# Mutating a helical minibinder against glycine cleavage system H protein

The target is the H protein of the glycine cleavage system, a small lipoyl carrier that shuttles intermediates between the system's enzymes.

Target sequence: MADLHYPADLRYTKEHEWIRVEGNVGTVGITAFAQDQLGDVVFVEVPAVGAEVVQGKQFGTVESVKTVSDLFSPVSGKVVEVNKALEDHPELVNQDPYGQGWMIKVELKDPAELDALMDSAAYQAFLKEAGH

Starting binder, 83 residues: SELEEQLAIVEYLVRVLERFKRMAQRHVAEEVGDPAEQLRIVEEKLVKFHRYIYGILERHGFSDEALNYFIRLFEELMRRFRQ

Modelled complex:
Amino acid sequence: MADLHYPADLRYTKEHEWIRVEGNVGTVGITAFAQDQLGDVVFVEVPAVGAEVVQGKQFGTVESVKTVSDLFSPVSGKVVEVNKALEDHPELVNQDPYGQGWMIKVELKDPAELDALMDSAAYQAFLKEAGH
Amino acid sequence: SELEEQLAIVEYLVRVLERFKRMAQRHVAEEVGDPAEQLRIVEEKLVKFHRYIYGILERHGFSDEALNYFIRLFEELMRRFRQ
Repeated sequence: MADLHYPADLRYTKEHEWIRVEGNVGTVGITAFAQDQLGDVVFVEVPAVGAEVVQGKQFGTVESVKTVSDLFSPVSGKVVEVNKALEDHPELVNQDPYGQGWMIKVELKDPAELDALMDSAAYQAFLKEAGH
Repeated sequence: SELEEQLAIVEYLVRVLERFKRMAQRHVAEEVGDPAEQLRIVEEKLVKFHRYIYGILERHGFSDEALNYFIRLFEELMRRFRQ
């Protein structure tokens, strides 16, 4: 637990999602902390390509043998890609949360929304303040 | 009781398998035209997914009764699927 990794090139939400922005597209997943808390993931449900997502609103769910957690979008925009590998390999969320465990790609409607998100240092401080 | 909780989790996971099946059927039908091939691919996916979940239950120390219940419910699901 103490040695979980939080890449410096990402932005983070209080609901434990990350986003990596490249040009006008953001790739979204859940953090190492989130997958550690969930345990073994068995199912990931995300919206279809073409769907709209809204900053701070639910876009999907992730399920483990222990619990079901809602997924909240870090930004507003249109879903342009979904990670179809998670249908057959939900364990990728546990094994590689920042790489192969990515969930959706969103074309950003408003890049200024990124200013509301935490950088890695702030997210780690947030986790410590919450008792983690 | 602990067994009752484990059996309830097994029933939940079978419902996850049912949702997985429906999603796989939809997505395979989009890519594969031959109905017989669609069924074969979905069956293979179901077997692999069941094996994955079974392994999780073993690692979490689920009782033999709960594991056997999961097997029995999966066999029933596969029987209905193959009809």

The site on the target spans loop and strand residues from Asp40 to Glu45 and Glu63 to Val68, plus a helical patch from Lys84 to Glu91. The binder meets it with helices 1 and 2. Every structure and every gain, loss or tie here is computed, not measured. Each mutant is made from, and compared with, the best design so far, which I call the working design.

## M23Y

If the binder carries M23Y, it is predicted to bind less strongly. Met23 on helix 1 lies against target Phe43 and Glu87. Tyrosine keeps Phe43 but trades Glu87 for Glu45, perhaps because a rigid ring cannot follow methionine's path. Met23 stays.

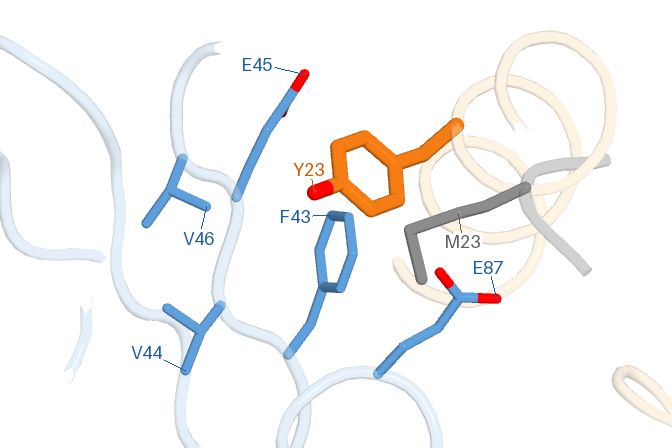
M23Y near target Phe43, Glu45 and Glu87, with the old side chain gray, the new one orange and target residues blue. The close-ups each come from a single predicted structure, whose polar contacts are dashed; some don't hold up in repeat predictions, and the text doesn't count them.

## I56F

Predicted affinity for I56F: a steep decline. Ile56 on helix 2 packs against target Asp40 and Val65. The mutant has no reliable pose, so crowding by the larger ring is only a guess. Ile56 stays.

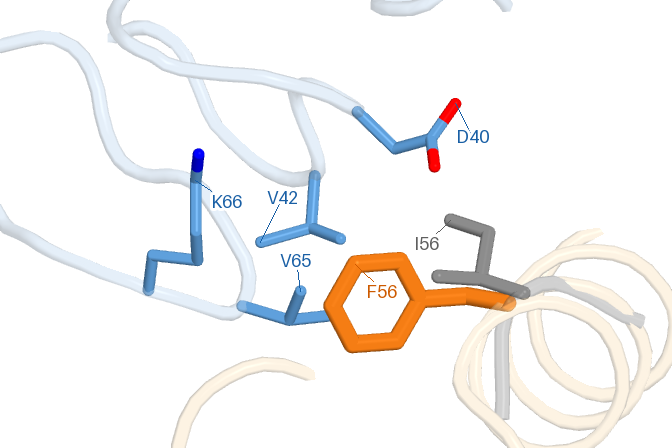
I56F laid onto the earlier design's pose, near target Asp40, Val42 and Val65.

## A24F

With A24F, modelled association deteriorates badly. The backbone of helix 1 residue Ala24 hydrogen-bonds to target Glu87, whereas phenylalanine only packs against it. A bulky ring may sit poorly beside that acid, and the mutation is dropped.

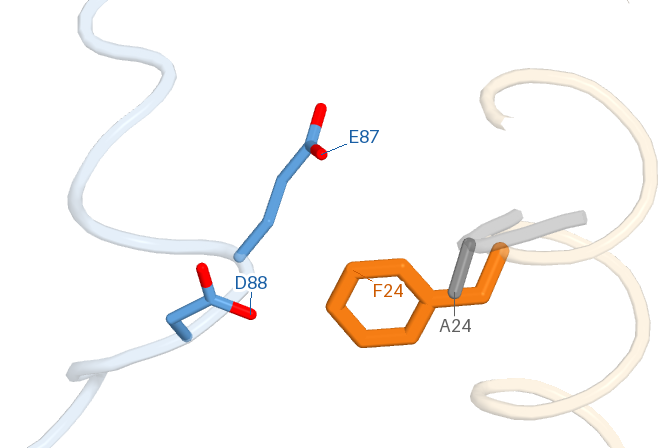
A24F beside target Glu87 and Asp88.

## L13A

The L13A mutant is predicted to bind far less avidly. Leu13 on helix 1 covers target Val42 and Val65, while alanine makes no lasting contact. Binder Val16 picks up Val42, but apparently cannot replace that hydrophobic packing. Leu13 stays.

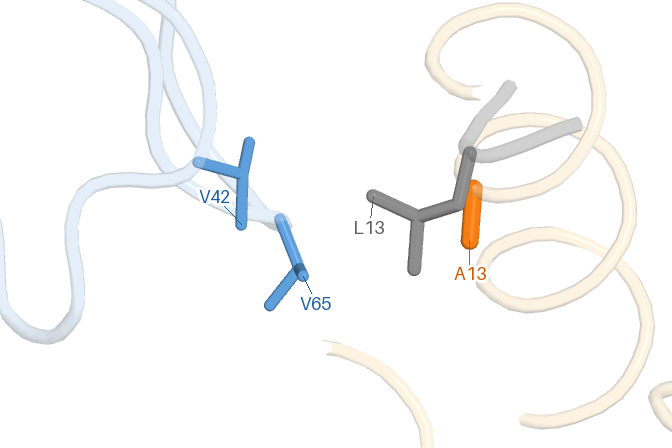
L13A with target Val42 and Val65.

## F20W

Try F20W, and predicted binding holds steady. Phe20 on helix 1 rests on target Glu87. Tryptophan does too, adding Phe43 packing and a hydrogen bond to the Glu87 backbone. Binder Ala24 loses its own bond to Glu87, which may offset the gains. The working design is unchanged.

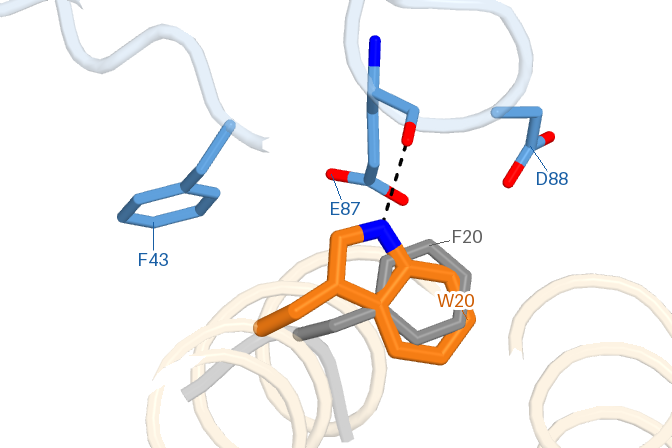
F20W among target Phe43, Glu87 and Asp88.

## R59V

Given R59V, the binder is expected to bind much less strongly. Arg59 on helix 2 forms a salt bridge with target Asp40. Valine is short and uncharged and loses steady contact, which likely explains the drop. Arg59 stays.

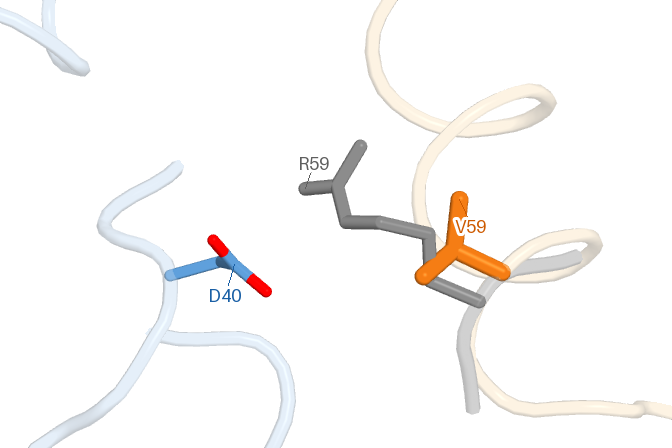
R59V opposite target Asp40.

## Y12H

Predicted affinity for Y12H: a decline. Tyr12 on helix 1 hydrogen-bonds to target Glu63 and the backbone of Ser64. Histidine keeps only Glu63, presumably for lack of reach, so Tyr12 is retained.

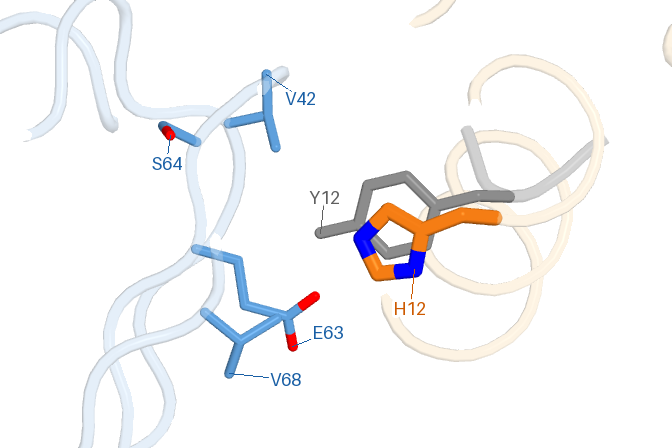
Y12H near target Glu63, Ser64 and Val68.

## K45W

With K45W, association worsens sharply in the model. Binder Lys45, on helix 2, pairs with target Asp88. Tryptophan removes the charge and adds bulk, but with no trustworthy pose I cannot separate those effects. Lys45 stays.

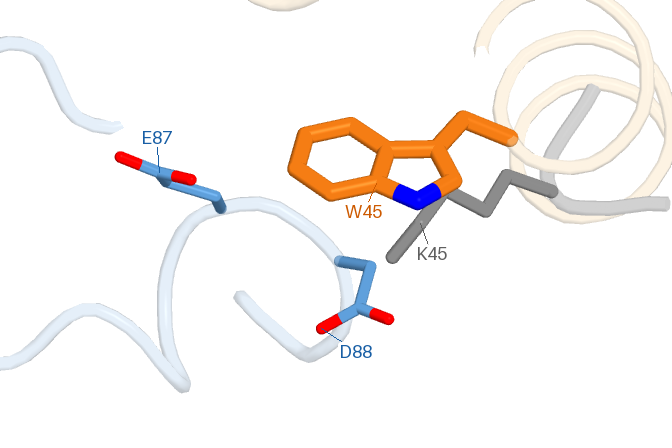
K45W by target Glu87 and Asp88.

## F20L

The F20L mutant is predicted to bind less avidly. Leucine touches target Phe43 instead of Glu87, and binder Ala24 loses its bond to Glu87. F20W loses that bond too without a net cost, so the missing ring against Glu87 is the likelier cause. Leucine is not adopted.

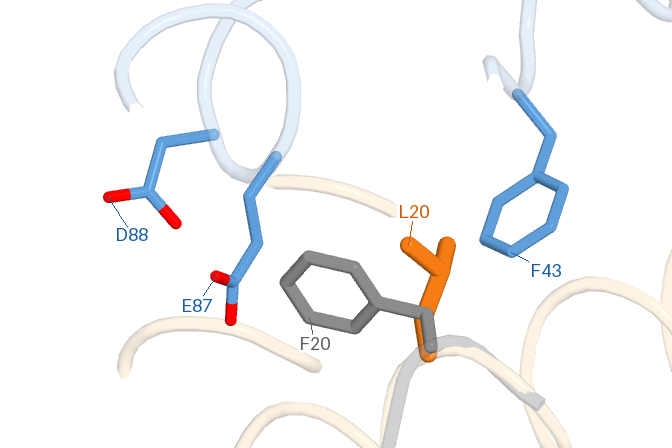
F20L with target Phe43, Glu87 and Asp88.

## F20Y

Try F20Y, and modelled binding rises. The ring still lies on target Glu87, and the new hydroxyl hydrogen-bonds to Asp88. This seems to suit an acidic patch, since it supplies a donor without sacrificing packing. F20Y becomes the working design.

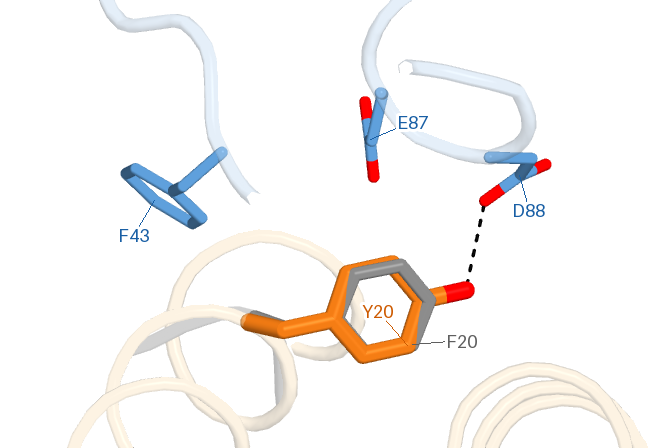
F20Y against target Phe43, Glu87 and Asp88.

## M23T

If the binder takes M23T, it is predicted to bind about as strongly. Threonine gives up target Phe43 but keeps Glu87, the contact tyrosine loses here. That suggests Glu87 is the more important partner at this position. Met23 is kept.

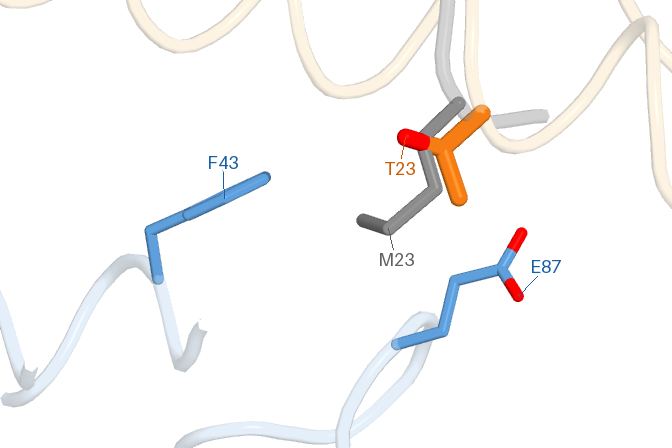
M23T near target Phe43 and Glu87.

## A24Y

Predicted affinity for A24Y: a large decline. Binder Ala24 now only grazes target Glu87, and tyrosine does little more with Glu87 and Asp88. Binder His27 stops packing on Glu87, though other contacts appear elsewhere. The contacts don't explain so big a loss, but both rings tried here fare poorly. Ala24 stays.

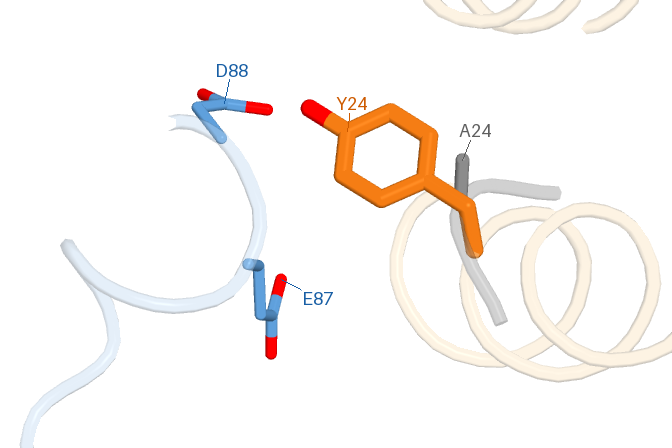
A24Y next to target Glu87 and Asp88.

## Y52V

With Y52V, computed association falls off heavily. Tyr52 on helix 2 hydrogen-bonds to the backbone of target Val41 and packs on Pro90 and Glu91. Valine holds none of these, and binder Phe49 also leaves Pro90. The long, hydroxyl-tipped ring probably anchors this part of the helix, and it is retained.

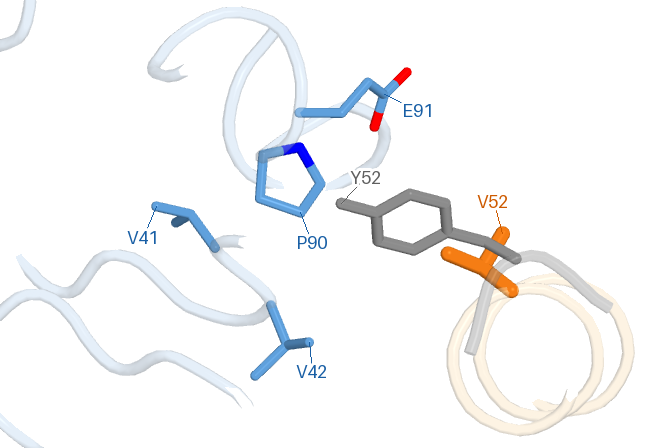
Y52V with target Val41, Val42, Pro90 and Glu91.

## F49H

The F49H mutant is predicted to bind more avidly. Phe49 on helix 2 packs on target Pro90. Histidine preserves that and adds a hydrogen bond to the Val42 backbone, plausibly the source of the gain, since phenylalanine has no polar ring atom to offer. Other packing shifts too, with binder Leu13 moving from target Val42 to Val65. The working design is now F20Y+F49H.

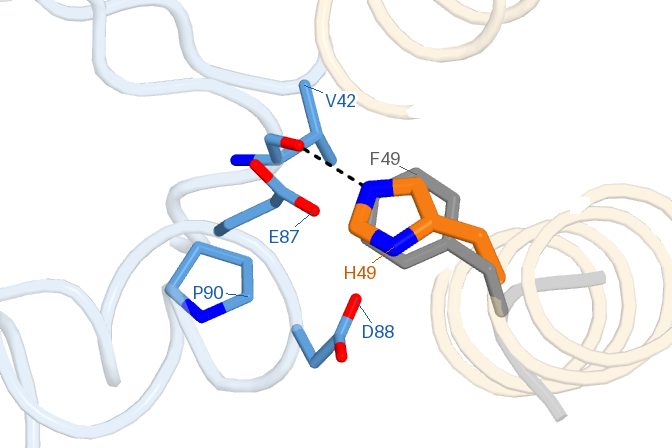
F49H near target Val42, Asp88 and Pro90.

## R19K

Try R19K, and predicted binding is about level. On helix 1, both arginine and lysine lie along target Phe43 and form a salt bridge with Glu63. Either long cation appears to serve, and Arg19 stays.

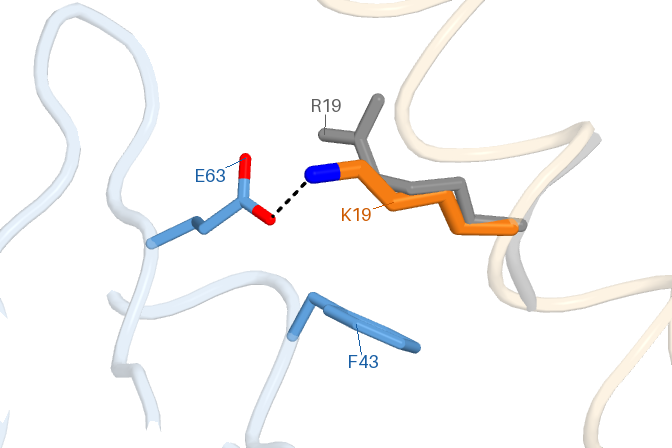
R19K with target Phe43 and Glu63.

## K45A

Given K45A, the binder is expected to bind less strongly. Binder Lys45 now forms salt bridges with target Glu87 and Asp88, and alanine reaches neither. Since no bulk is added, this suggests that the charged side chain itself is useful, as K45W hints. Lys45 is kept.

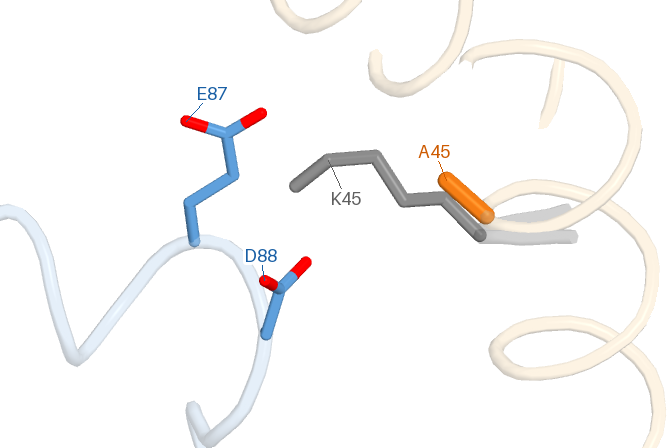
K45A opposite target Glu87 and Asp88.

## M23R

Predicted affinity for M23R: no real change. Arginine keeps target Phe43 and Glu87, drops Glu45, and hydrogen-bonds to the backbones of Val44 and Glu87. Meanwhile, binder Tyr20 and Lys45 lose their Glu87 contacts, so the gains and losses may cancel. Met23 stays.

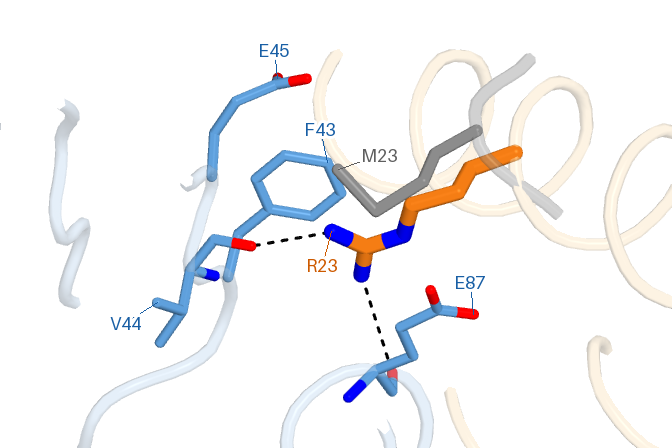
M23R among target Phe43, Val44, Glu45 and Glu87.

## V16Y

With V16Y, modelled association weakens greatly. Val16 on helix 1 packs on target Phe43. Tyrosine keeps this and also packs against and hydrogen-bonds to Glu63, but binder Tyr12 loses its bond to the Ser64 backbone. Y12H loses the same bond at a smaller cost, so crowding may contribute too. Val16 is retained.

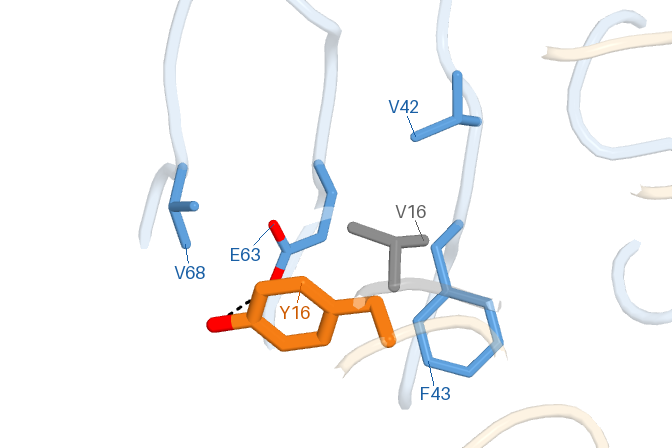
V16Y near target Val42, Phe43 and Glu63.

## E31D

The E31D mutant is predicted to bind about as well as the working design. Glu31 on helix 1 only brushes target Lys84, and the shorter aspartate has no stable contact. There seems little to lose here, and the mutation is not carried forward.

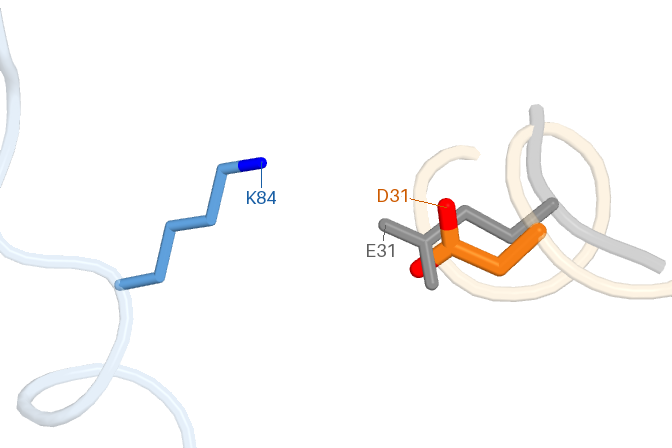
E31D near target Lys84.

## The final design

The best design overall is F20Y+F49H. It has a confidently modelled interface and is predicted to bind far better than the starting binder.

Final sequence: SELEEQLAIVEYLVRVLERYKRMAQRHVAEEVGDPAEQLRIVEEKLVKHHRYIYGILERHGFSDEALNYFIRLFEELMRRFRQ

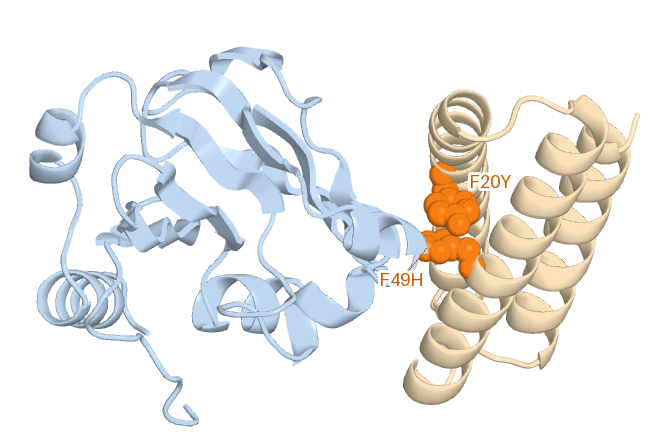
The final complex, with the target pale blue, the binder pale orange and the side chains that differ from the start as orange spheres.

## What this target wants

The predictions favor aliphatic side chains over the target's Val42, Phe43 and Val65: leucine at binder position 13, valine at 16 and isoleucine at 56. Around them, they favor rings that both pack and hydrogen-bond. Binder Tyr12 reaches target Glu63 and Ser64, Tyr20 reaches Asp88, and His49 and Tyr52 engage the backbone of Val42 and Val41. Both adopted mutations swap a phenylalanine for such a ring.

They also favor cations opposite the target's acids: binder Arg59 for Asp40, Lys45 for Glu87 and Asp88, and arginine or lysine at 19 for Glu63. Binder position 23 tolerates the tested side chains that keep contact with target Glu87, and position 31 accepts either acid.

On these predictions, avoid aromatic rings at binder positions 16, 23, 24, 45 and 56, and avoid shortening Tyr12, Leu13, Tyr20, Lys45, Tyr52 or Arg59. A new hydrogen bond seems to pay only when the key neighboring interactions survive it.